An arginine on one strand of the target, the DUF3006 domain-containing protein from Gemmiger, sat where both chains of an antibody Fv met it. Around it lay acidic side chains, loops and a neighbouring helix. Nothing here was measured: all structures and effects on binding were predicted computationally.

Target sequence: MLCSVDRITPRTVYLEDEEGRTLTVAPDQLAPGVAEGDLVRQESDNLWHTDPAATEARRARIRARLDRLNRKEP

Starting design: VH: EVQLQQSGAELVKPGASVKLSCTASGFDLEKYYLHWVKQRPEQGLEWIGRIYVFLGRIRYDPKFQGKATITADTSSNSAYLQVSSLTSEDTAVYYCARTNRKISTMDYWGQGTSVTVSS VL: DIQMTQTTSSLSASLGDRVTISCRASQDVDDEVNWYQQKPDGTVKLLIYYTDNLQSGVPSRFSGSGSGTDYSLTISNLEQEDVATYFCQQYKEYPFTFGGGTKLEIK

Predicted structure:
């Protein structure tokens, strides 16, 4: 299940799934280096790890759409 | 230096729409949650919503759903707030603010844009 | 929605004073409270996050405390630059909500 990291506090991490539902986890369930706004998956070690491939794929689609709009001239 | 620069004051008529801008410098806006906050003197501060620009994920306070539209443009490092069907209750200062990526705090705010709805 | 209440809307104090601004949440917010300063020119800055953590660059005369539903901001050794309106804010749940503000003036 792919989630985005919505809020990180010292006691609670709030994740948001693709349907906009909130899931809470403890801060020690995040793999090291996870930041607010990252896309994460729970791995076999039961930690939530950043998914850089999913993150980059969405960024690339947004960039490609903007590039097509900018190239439509003259 | 981290800054959020907002567009200039607006004087608009009831029933119209207004689109306010918020441009980031010193950081990449698409990696942050960006919030919009409304301030009326008698009502205090009201959170309108936020966008995670990178994913295009938006959340609104339900009372602003349909009234406010949050968008962003990564090529200009900017976010926008459109407020539609303007009434006197929309007269306010509108702020944008980003969230710190490690601790969920609005650590930098724009200077605010004053919107006056006048007939 | 969680309501944040600042019962004191205006407060007047002297230079060098110690002032405390209170904020009450309508339900437990698990220390997820921030404090903001709004200067007379409209500039807003974060002072305190997660109840009692001082934001970088904020003078140490600002401090926060509280738990559950009751939170406060304390300003010691009041200075002229502290003339501002102070807001608490919860981020326990959406929609995020702010207190009504406490305007501080120097007499």
């Amino acid at each position: 299940m792919l989630c985005s990291v919505d809020r990180i506090t010292p006691r609670t991490v709030y994740l948001e799934d693709e349907e906009g539902r909130t899931l809470t986890v403890a801060p020690d369930q995040l793999a090291p280096g996870v930041a607010e706004g990252d896309l994460v998956r729970q791995e076999s070690d039961n930690l939530w790890h950043t998914d850089p491939a999913a993150t980059e794929a969405r960024r690339a689609r947004i960039r490609a759409r903007l590039d097509r709009l900018n190239r439509k001239e003259p | 230096e981290v800054q959020l620069q907002q567009s200039g004051a607006e004087l608009v008529k009831p029933g119209a729409s207004v689109k306010l801008s918020c441009t980031a410098s010193g950081f990449d806006l698409e990696k942050y949650y960006l919030h919009w906050v409304k301030q009326r003197p008698e009502q205090g501060l009201e959170w309108i919503g936020r966008i995670y620009v990178f994913l295009g994920r938006i959340r609104y306070d339900p009372k602003f759903q349909g009234k406010a539209t949050i968008t962003a443009d990564t090529s200009s490092n900017s976010a926008y707030l459109q407020v539609s069907s303007l009434t006197s209750e929309d007269t306010a200062v509108y702020y944008c603010a980003r969230t710190n990526r490690k601790i969920s705090t609005m650590d930098y705010w724009g200077q605010g844009t004053s919107v006056t709805v006048s007939s | 929605d969680i309501q944040m209440t600042q019962t004191t809307s205006s407060l007047s104090a002297s230079l060098g004073d110690r002032v405390t601004i209170s904020c009450r949440a309508s339900q437990d917010v698990d220390d997820e409270v921030n404090w903001y300063q709004q200067k007379p020119d409209g500039t807003v800055k974060l002072l305190i996050y997660y109840t009692d953590n001082l934001q970088s660059g904020v003078p140490s005369r600002f401090s926060g405390s509280g738990s559950g539903t009751d939170y406060s901001l304390t300003i010691s050794n009041l200075e002229q630059e502290d003339v501002a309106t102070y807001f608490c804010q919860q981020y326990k749940e959406y929609p995020f909500t702010f207190g009504g503000g406490t305007k501080l003036e120097i007499k």

HC and LC mark the antibody's heavy and light chain residues, numbered sequentially along each chain, and residues without either label belong to the target. The central arginine, Arg7, lay against HC Ser104 and LC Phe96 and hydrogen-bonded to the backbone of LC Tyr91 and LC Lys92. CDR-H2 reached toward the helix bearing Arg58 and Arg59.

## Variant 1: HC R50I and LC Y50V

With HC R50I in CDR-H2 and LC Y50V in CDR-L2, the variant ranked far worse than the start, which was retained. HC Arg50 had formed a salt bridge with Asp6, while LC Tyr50 had rested on Thr9 and Pro10 and hydrogen-bonded to Arg11. No reliable pose emerged. Neither aliphatic replacement could supply those polar bonds, a plausible cause, though the blame could not be divided.

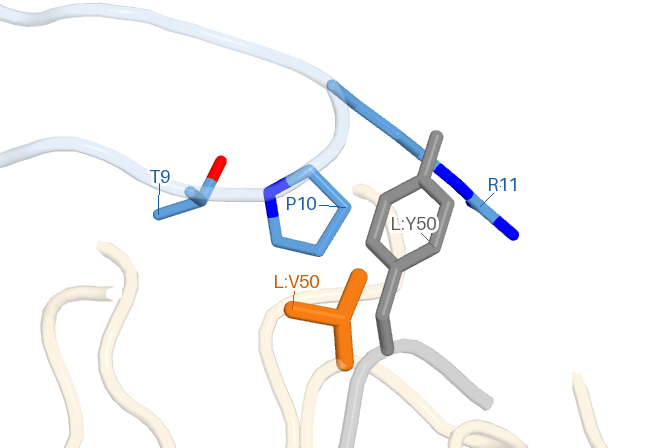
LC Y50V beside Thr9, Pro10 and Arg11, with the old side chain gray, the new one orange and target residues blue. In every panel, a dashed line is a polar contact in that particular model; the text counts only contacts that most of the models share.

## Variant 2: HC S104F

Computed binding went down with HC S104F in CDR-H3, and the swap was dropped. The serine had lain against Arg7 and hydrogen-bonded to Glu36 and the Ile8 backbone. Phenylalanine packed against Arg7 and Glu36 but made neither bond. Elsewhere, HC Tyr33 shifted from Glu36 to Asp6, and HC Asp73 met Asn70. The new packing apparently could not replace the hydroxyl.

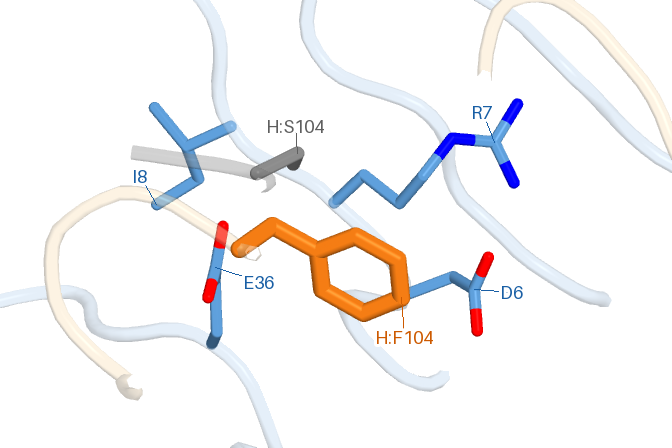
HC S104F with Asp6, Arg7, Ile8 and Glu36.

## Variant 3: HC L55F and LC Y94H

HC L55F in CDR-H2 and LC Y94H in CDR-L3 together ranked worse, so the start remained the best design so far. Phenylalanine covered Leu39 and Arg58, as leucine had. The histidine only grazed Asp6 and Arg7, whereas the tyrosine had packed on Asp6 and hydrogen-bonded to it. New bonds from HC Thr74 to Arg63 and LC Lys92 to Tyr14 did not compensate. Either swap could have been responsible.

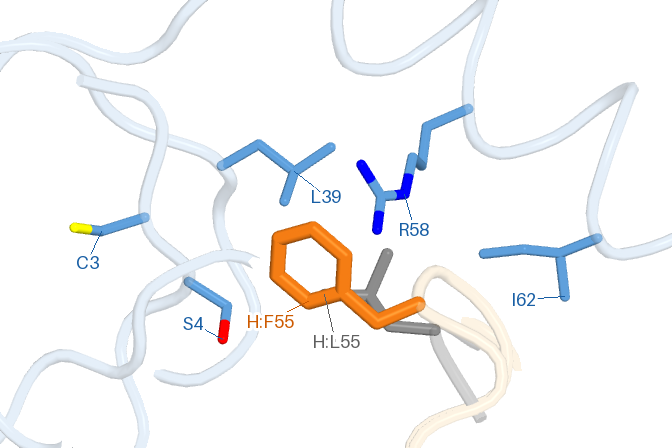
HC L55F among Cys3, Ser4, Leu39, Arg58 and Ile62.

## Variant 4: HC F54G

The modelled interface improved with HC F54G in CDR-H2, making this the best design so far. The ring had leaned on Thr55 and Arg59, while glycine hardly reached Arg59 and Ile62. Losing contact did not explain a gain, but removing bulk or adding backbone freedom may have let the loop settle against the helix.

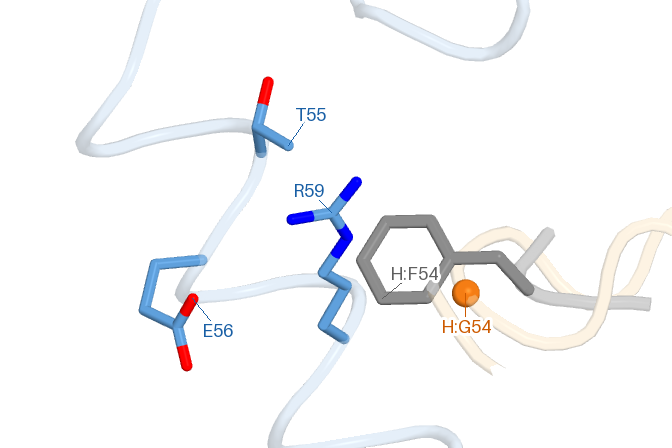
HC F54G near Thr55, Glu56 and Arg59.

## Variant 5: HC S104E

HC S104E ranked far worse than the best design so far and was discarded. The complex could not be placed with confidence. A long carboxylate side chain probably could not reproduce serine's bonds to Glu36 and the Ile8 backbone, and repulsion from Glu36 may have added to the cost.

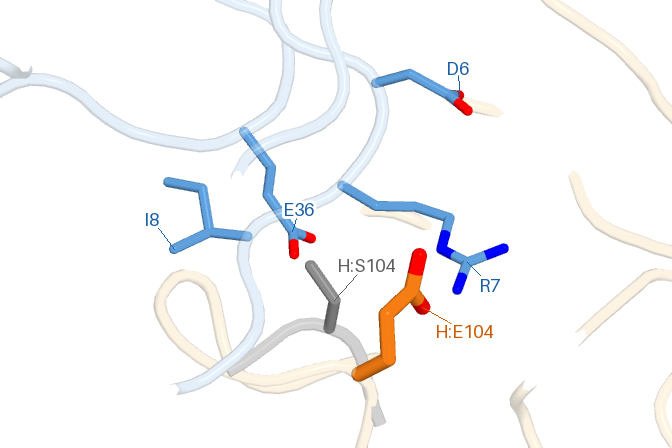
HC S104E alongside Asp6, Arg7, Ile8 and Glu36.

## Variant 6: HC Y52N

After HC Y52N in CDR-H2, computed binding went up, and the swap was carried forward with HC F54G. The tyrosine had packed against Gly37 and hydrogen-bonded to Arg59, whereas asparagine just brushed Gly37. Again the contacts did not account for the gain, although this stretch of the loop may have fitted better with less bulk.

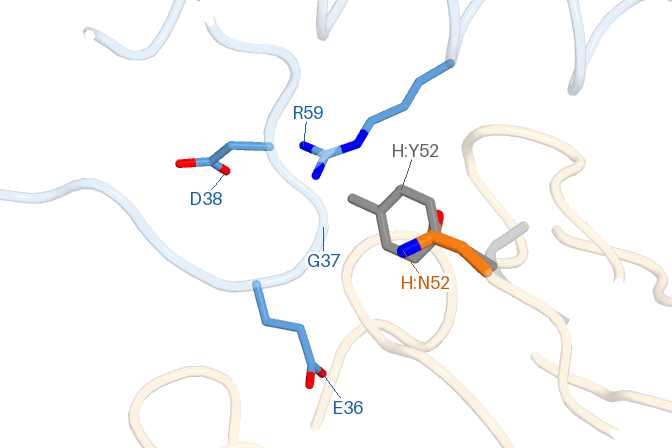
HC Y52N with Glu36, Gly37, Asp38 and Arg59.

## Variant 7: HC Y33M

HC Y33M in CDR-H1 left the ranking about level and was not adopted. Tyrosine had hydrogen-bonded to the Val5 backbone and lain over Glu36 and Gly37. Methionine gave up the bond and packed on Asp6 and Glu36, suggesting that neither the ring nor its hydroxyl was essential.

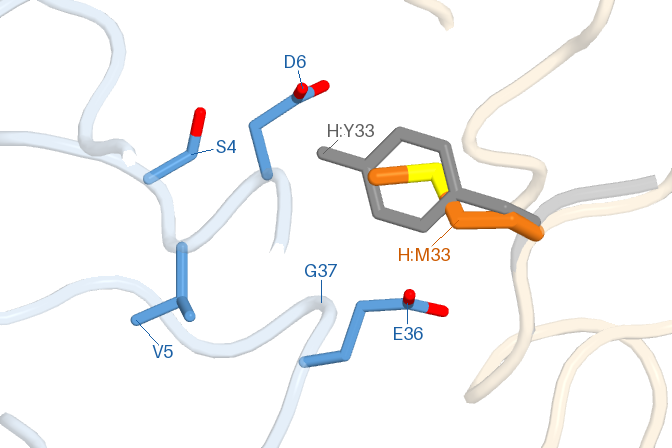
HC Y33M beside Ser4, Val5, Asp6, Glu36 and Gly37.

## Variant 8: HC N100H

Computed binding held steady with HC N100H in CDR-H3, so the asparagine stayed. Both side chains made only glancing contact with Glu36, which probably left the swap little to influence.

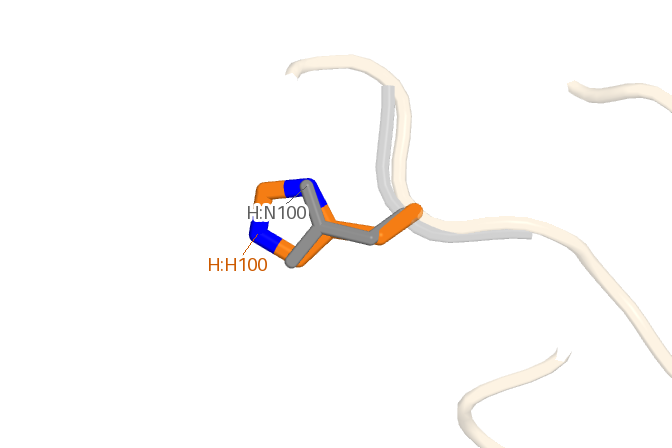
HC N100H, with no target residue near enough to draw.

## Variant 9: HC S104V

The modelled interface deteriorated sharply with HC S104V, which was set aside. Valine packed on Arg7 and Ile8 but lacked serine's hydrogen bonds. HC Thr99 also lost its bond to Glu36, while HC Arg57 gained one to the Glu16 backbone. That even a small nonpolar residue fared so poorly pointed to the hydroxyl, rather than size alone.

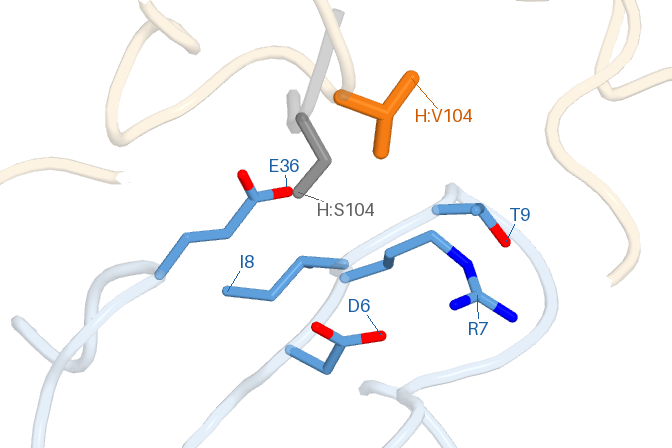
HC S104V among Asp6, Arg7, Ile8, Thr9 and Glu36.

## Variant 10: HC S104N and LC Y50L

Pairing HC S104N with LC Y50L ranked far worse, and neither was kept. No dependable pose was found. The swaps removed both the serine bonded to Ile8 and Glu36 and the tyrosine that covered Thr9 and Pro10 and bonded to Arg11. Asparagine can hydrogen-bond, perhaps with unsuitable geometry here, but its effect was not isolated.

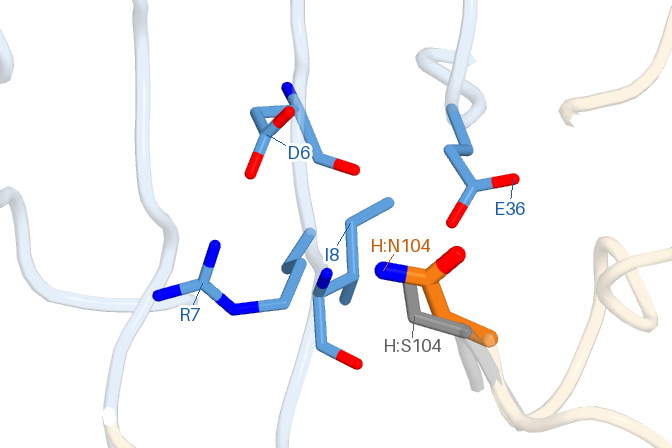
HC S104N laid onto the earlier design's pose, with Asp6, Arg7, Ile8 and Glu36.

## Variant 11: LC E93V

LC E93V in CDR-L3 made little difference to computed binding and was not taken forward. Glutamate and valine alike only skimmed Arg7, so no salt bridge was at stake. Glu36 exchanged a hydrogen bond with HC Thr99 for one with the HC Ser104 backbone.

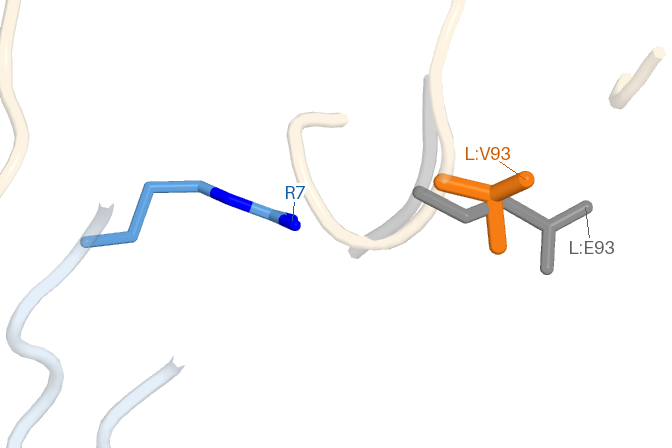
LC E93V next to Arg7.

## Variant 12: HC G54R and LC F96L

With HC G54R and the CDR-L3 swap LC F96L, computed binding went down, and both were rejected. Where glycine had scarcely met the helix, arginine packed on Thr55 and Arg59 and formed a salt bridge with Asp38. The HC Leu55 backbone also gained a bond to Arg58. However, the new leucine lost the phenylalanine's hold on Arg7. That loss, renewed bulk at HC position 54, or both may have outweighed the gains.

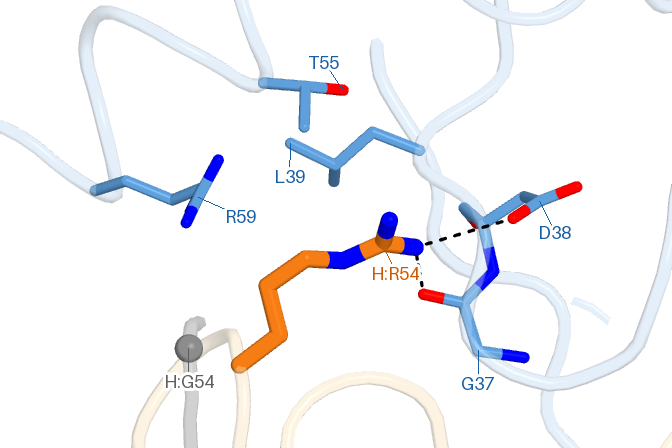
HC G54R with Gly37, Asp38, Leu39, Thr55 and Arg59.

## Variant 13: HC Y33V and HC R57L

HC Y33V with the CDR-H2 swap HC R57L ranked better and became the best design so far. Valine kept only the packing on Glu36. HC Arg57 had paired with Glu16 and bonded to the Asp17 backbone, but had also sat close to the positive Arg58; leucine made just faint contact with Ser4 and Glu16.

HC Arg50 traded a salt bridge with Glu16 for a bond to the Asp6 backbone. HC Thr99 gained packing on Glu36 and LC Tyr50 on Arg11, while the LC Asp30 backbone lost its bond to Arg11. Relief of charge repulsion may have helped, but neither swap could be credited alone.

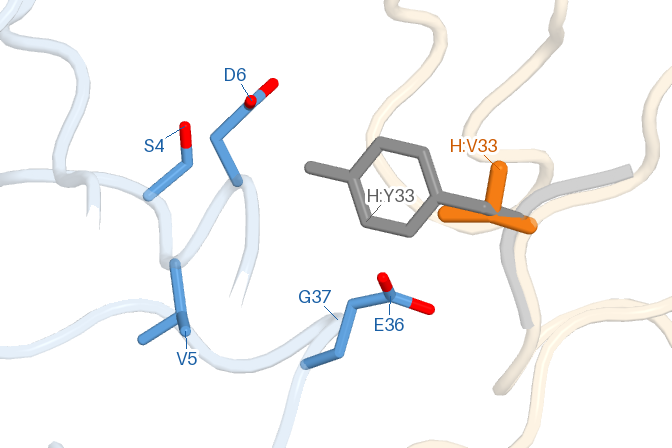
HC Y33V near Ser4, Val5, Asp6, Glu36 and Gly37.

## Variant 14: HC S104D

Computed binding went down steeply with HC S104D, and serine was retained. The variant had no trustworthy pose. Though shorter than glutamate, aspartate likewise lacked a hydrogen-bond donor in its side chain and presumably brought negative charge close to Glu36.

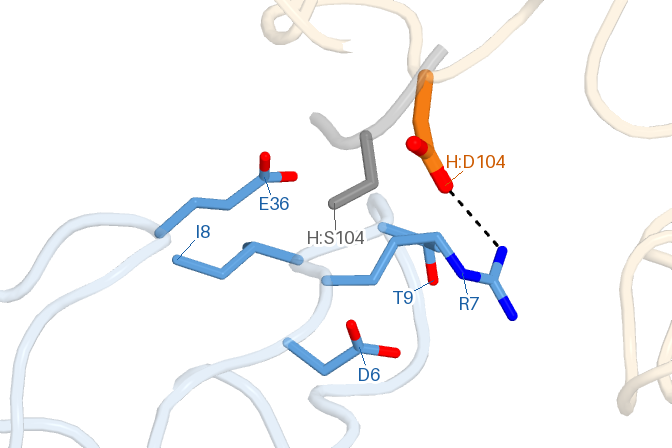
HC S104D beside Asp6, Arg7, Ile8, Thr9 and Glu36.

## Variant 15: LC D31G

The modelled interface was essentially as good after LC D31G in CDR-L1, and the best design so far stood. Glycine lost the aspartate's salt bridge with Arg11 and made no lasting contact, while HC Asp73 gained packing on Asn70. The bridge seemed to contribute little, as is common for exposed charge pairs.

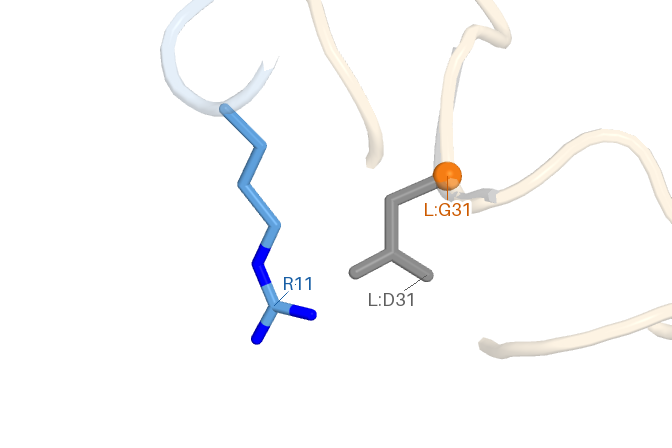
LC D31G with Arg11.

## Variant 16: LC D30Y

LC D30Y, also in CDR-L1, ranked about the same and was left out. Neither aspartate nor tyrosine consistently reached the target, which likely explained the indifference to charge and size.

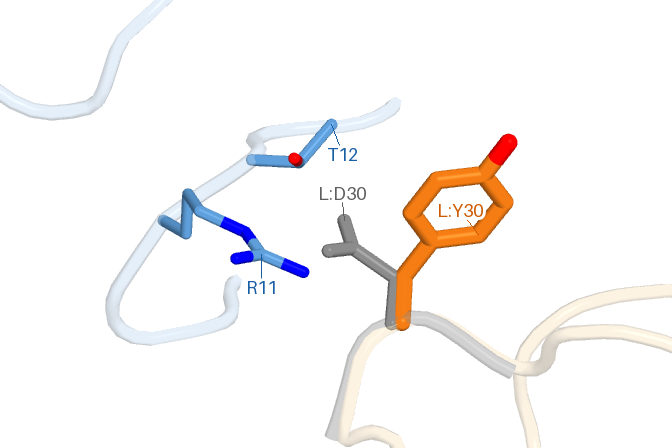
LC D30Y near Arg11 and Thr12.

## Variant 17: HC L55Y

HC L55Y ranked far worse and was not kept. Leucine had packed on Leu39 and Arg58, with its backbone hydrogen-bonded to Arg58. Tyrosine preserved the packing and added Thr55, but lost that bond. Elsewhere, LC Tyr94 slipped off Arg7, the LC Asp30 backbone regained Arg11, and HC Glu30 no longer lay close to Glu56. An aromatic ring may have been too bulky here, consistent with the earlier variant containing HC L55F.

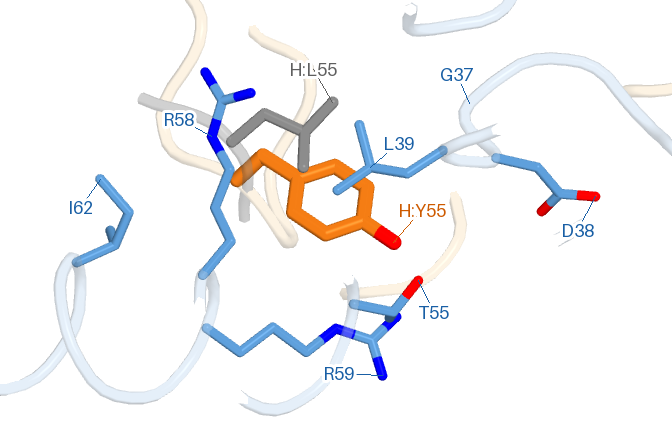
HC L55Y among Gly37, Asp38, Leu39, Thr55, Arg58, Arg59 and Ile62.

## Final design

Variant 13 was the overall best, carrying HC Y33V, Y52N, F54G and R57L. It ranked far better than the start and had a confidently predicted interface.

Final sequence: VH: EVQLQQSGAELVKPGASVKLSCTASGFDLEKYVLHWVKQRPEQGLEWIGRINVGLGLIRYDPKFQGKATITADTSSNSAYLQVSSLTSEDTAVYYCARTNRKISTMDYWGQGTSVTVSS VL: DIQMTQTTSSLSASLGDRVTISCRASQDVDDEVNWYQQKPDGTVKLLIYYTDNLQSGVPSRFSGSGSGTDYSLTISNLEQEDVATYFCQQYKEYPFTFGGGTKLEIK

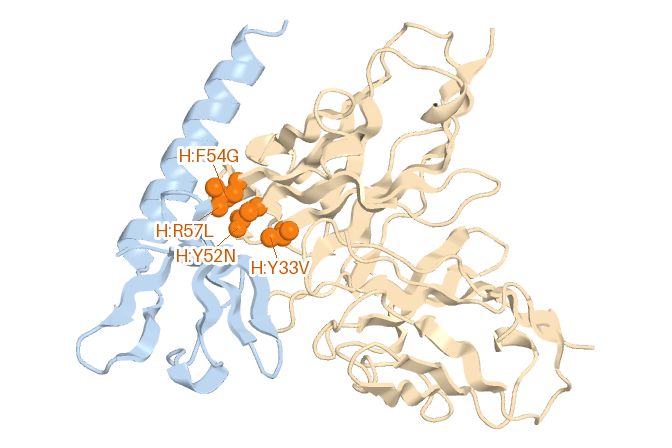
The whole final complex, with the target pale blue, the binder pale orange and side chains differing from the start as orange spheres.

## What the target wants

The predictions most clearly favored serine at HC position 104, its small hydroxyl bonding to Glu36 and the Ile8 backbone. They also favored leucine at HC position 55, against Leu39 and Arg58, with glycine at HC position 54 and asparagine at HC position 52 replacing aromatic rings. HC Val33 and HC Leu57 were favored as a pair.

HC Arg50 and LC Tyr94 at Asp6, LC Phe96 at Arg7, and LC Tyr50 over Thr9 to Arg11 looked worth keeping, although each was changed only alongside another swap. Untested contacts also carried the modelled interface: HC Arg101 with Glu36 and Asp38, HC Arg59 with Glu16, HC Glu30 with Arg63, LC Glu32 with Tyr14, and the CDR-L3 backbone with Arg7. HC position 100 and LC positions 30, 31 and 93 tolerated the swaps tried.

The predictions argued against acidic or nonpolar side chains at HC position 104 and against aromatic bulk at HC positions 52, 54 and 55. Overall, they favored a less bulky CDR-H2 beside the helix, with the polar contacts to Asp6, Arg7, Ile8 and Glu36 preserved.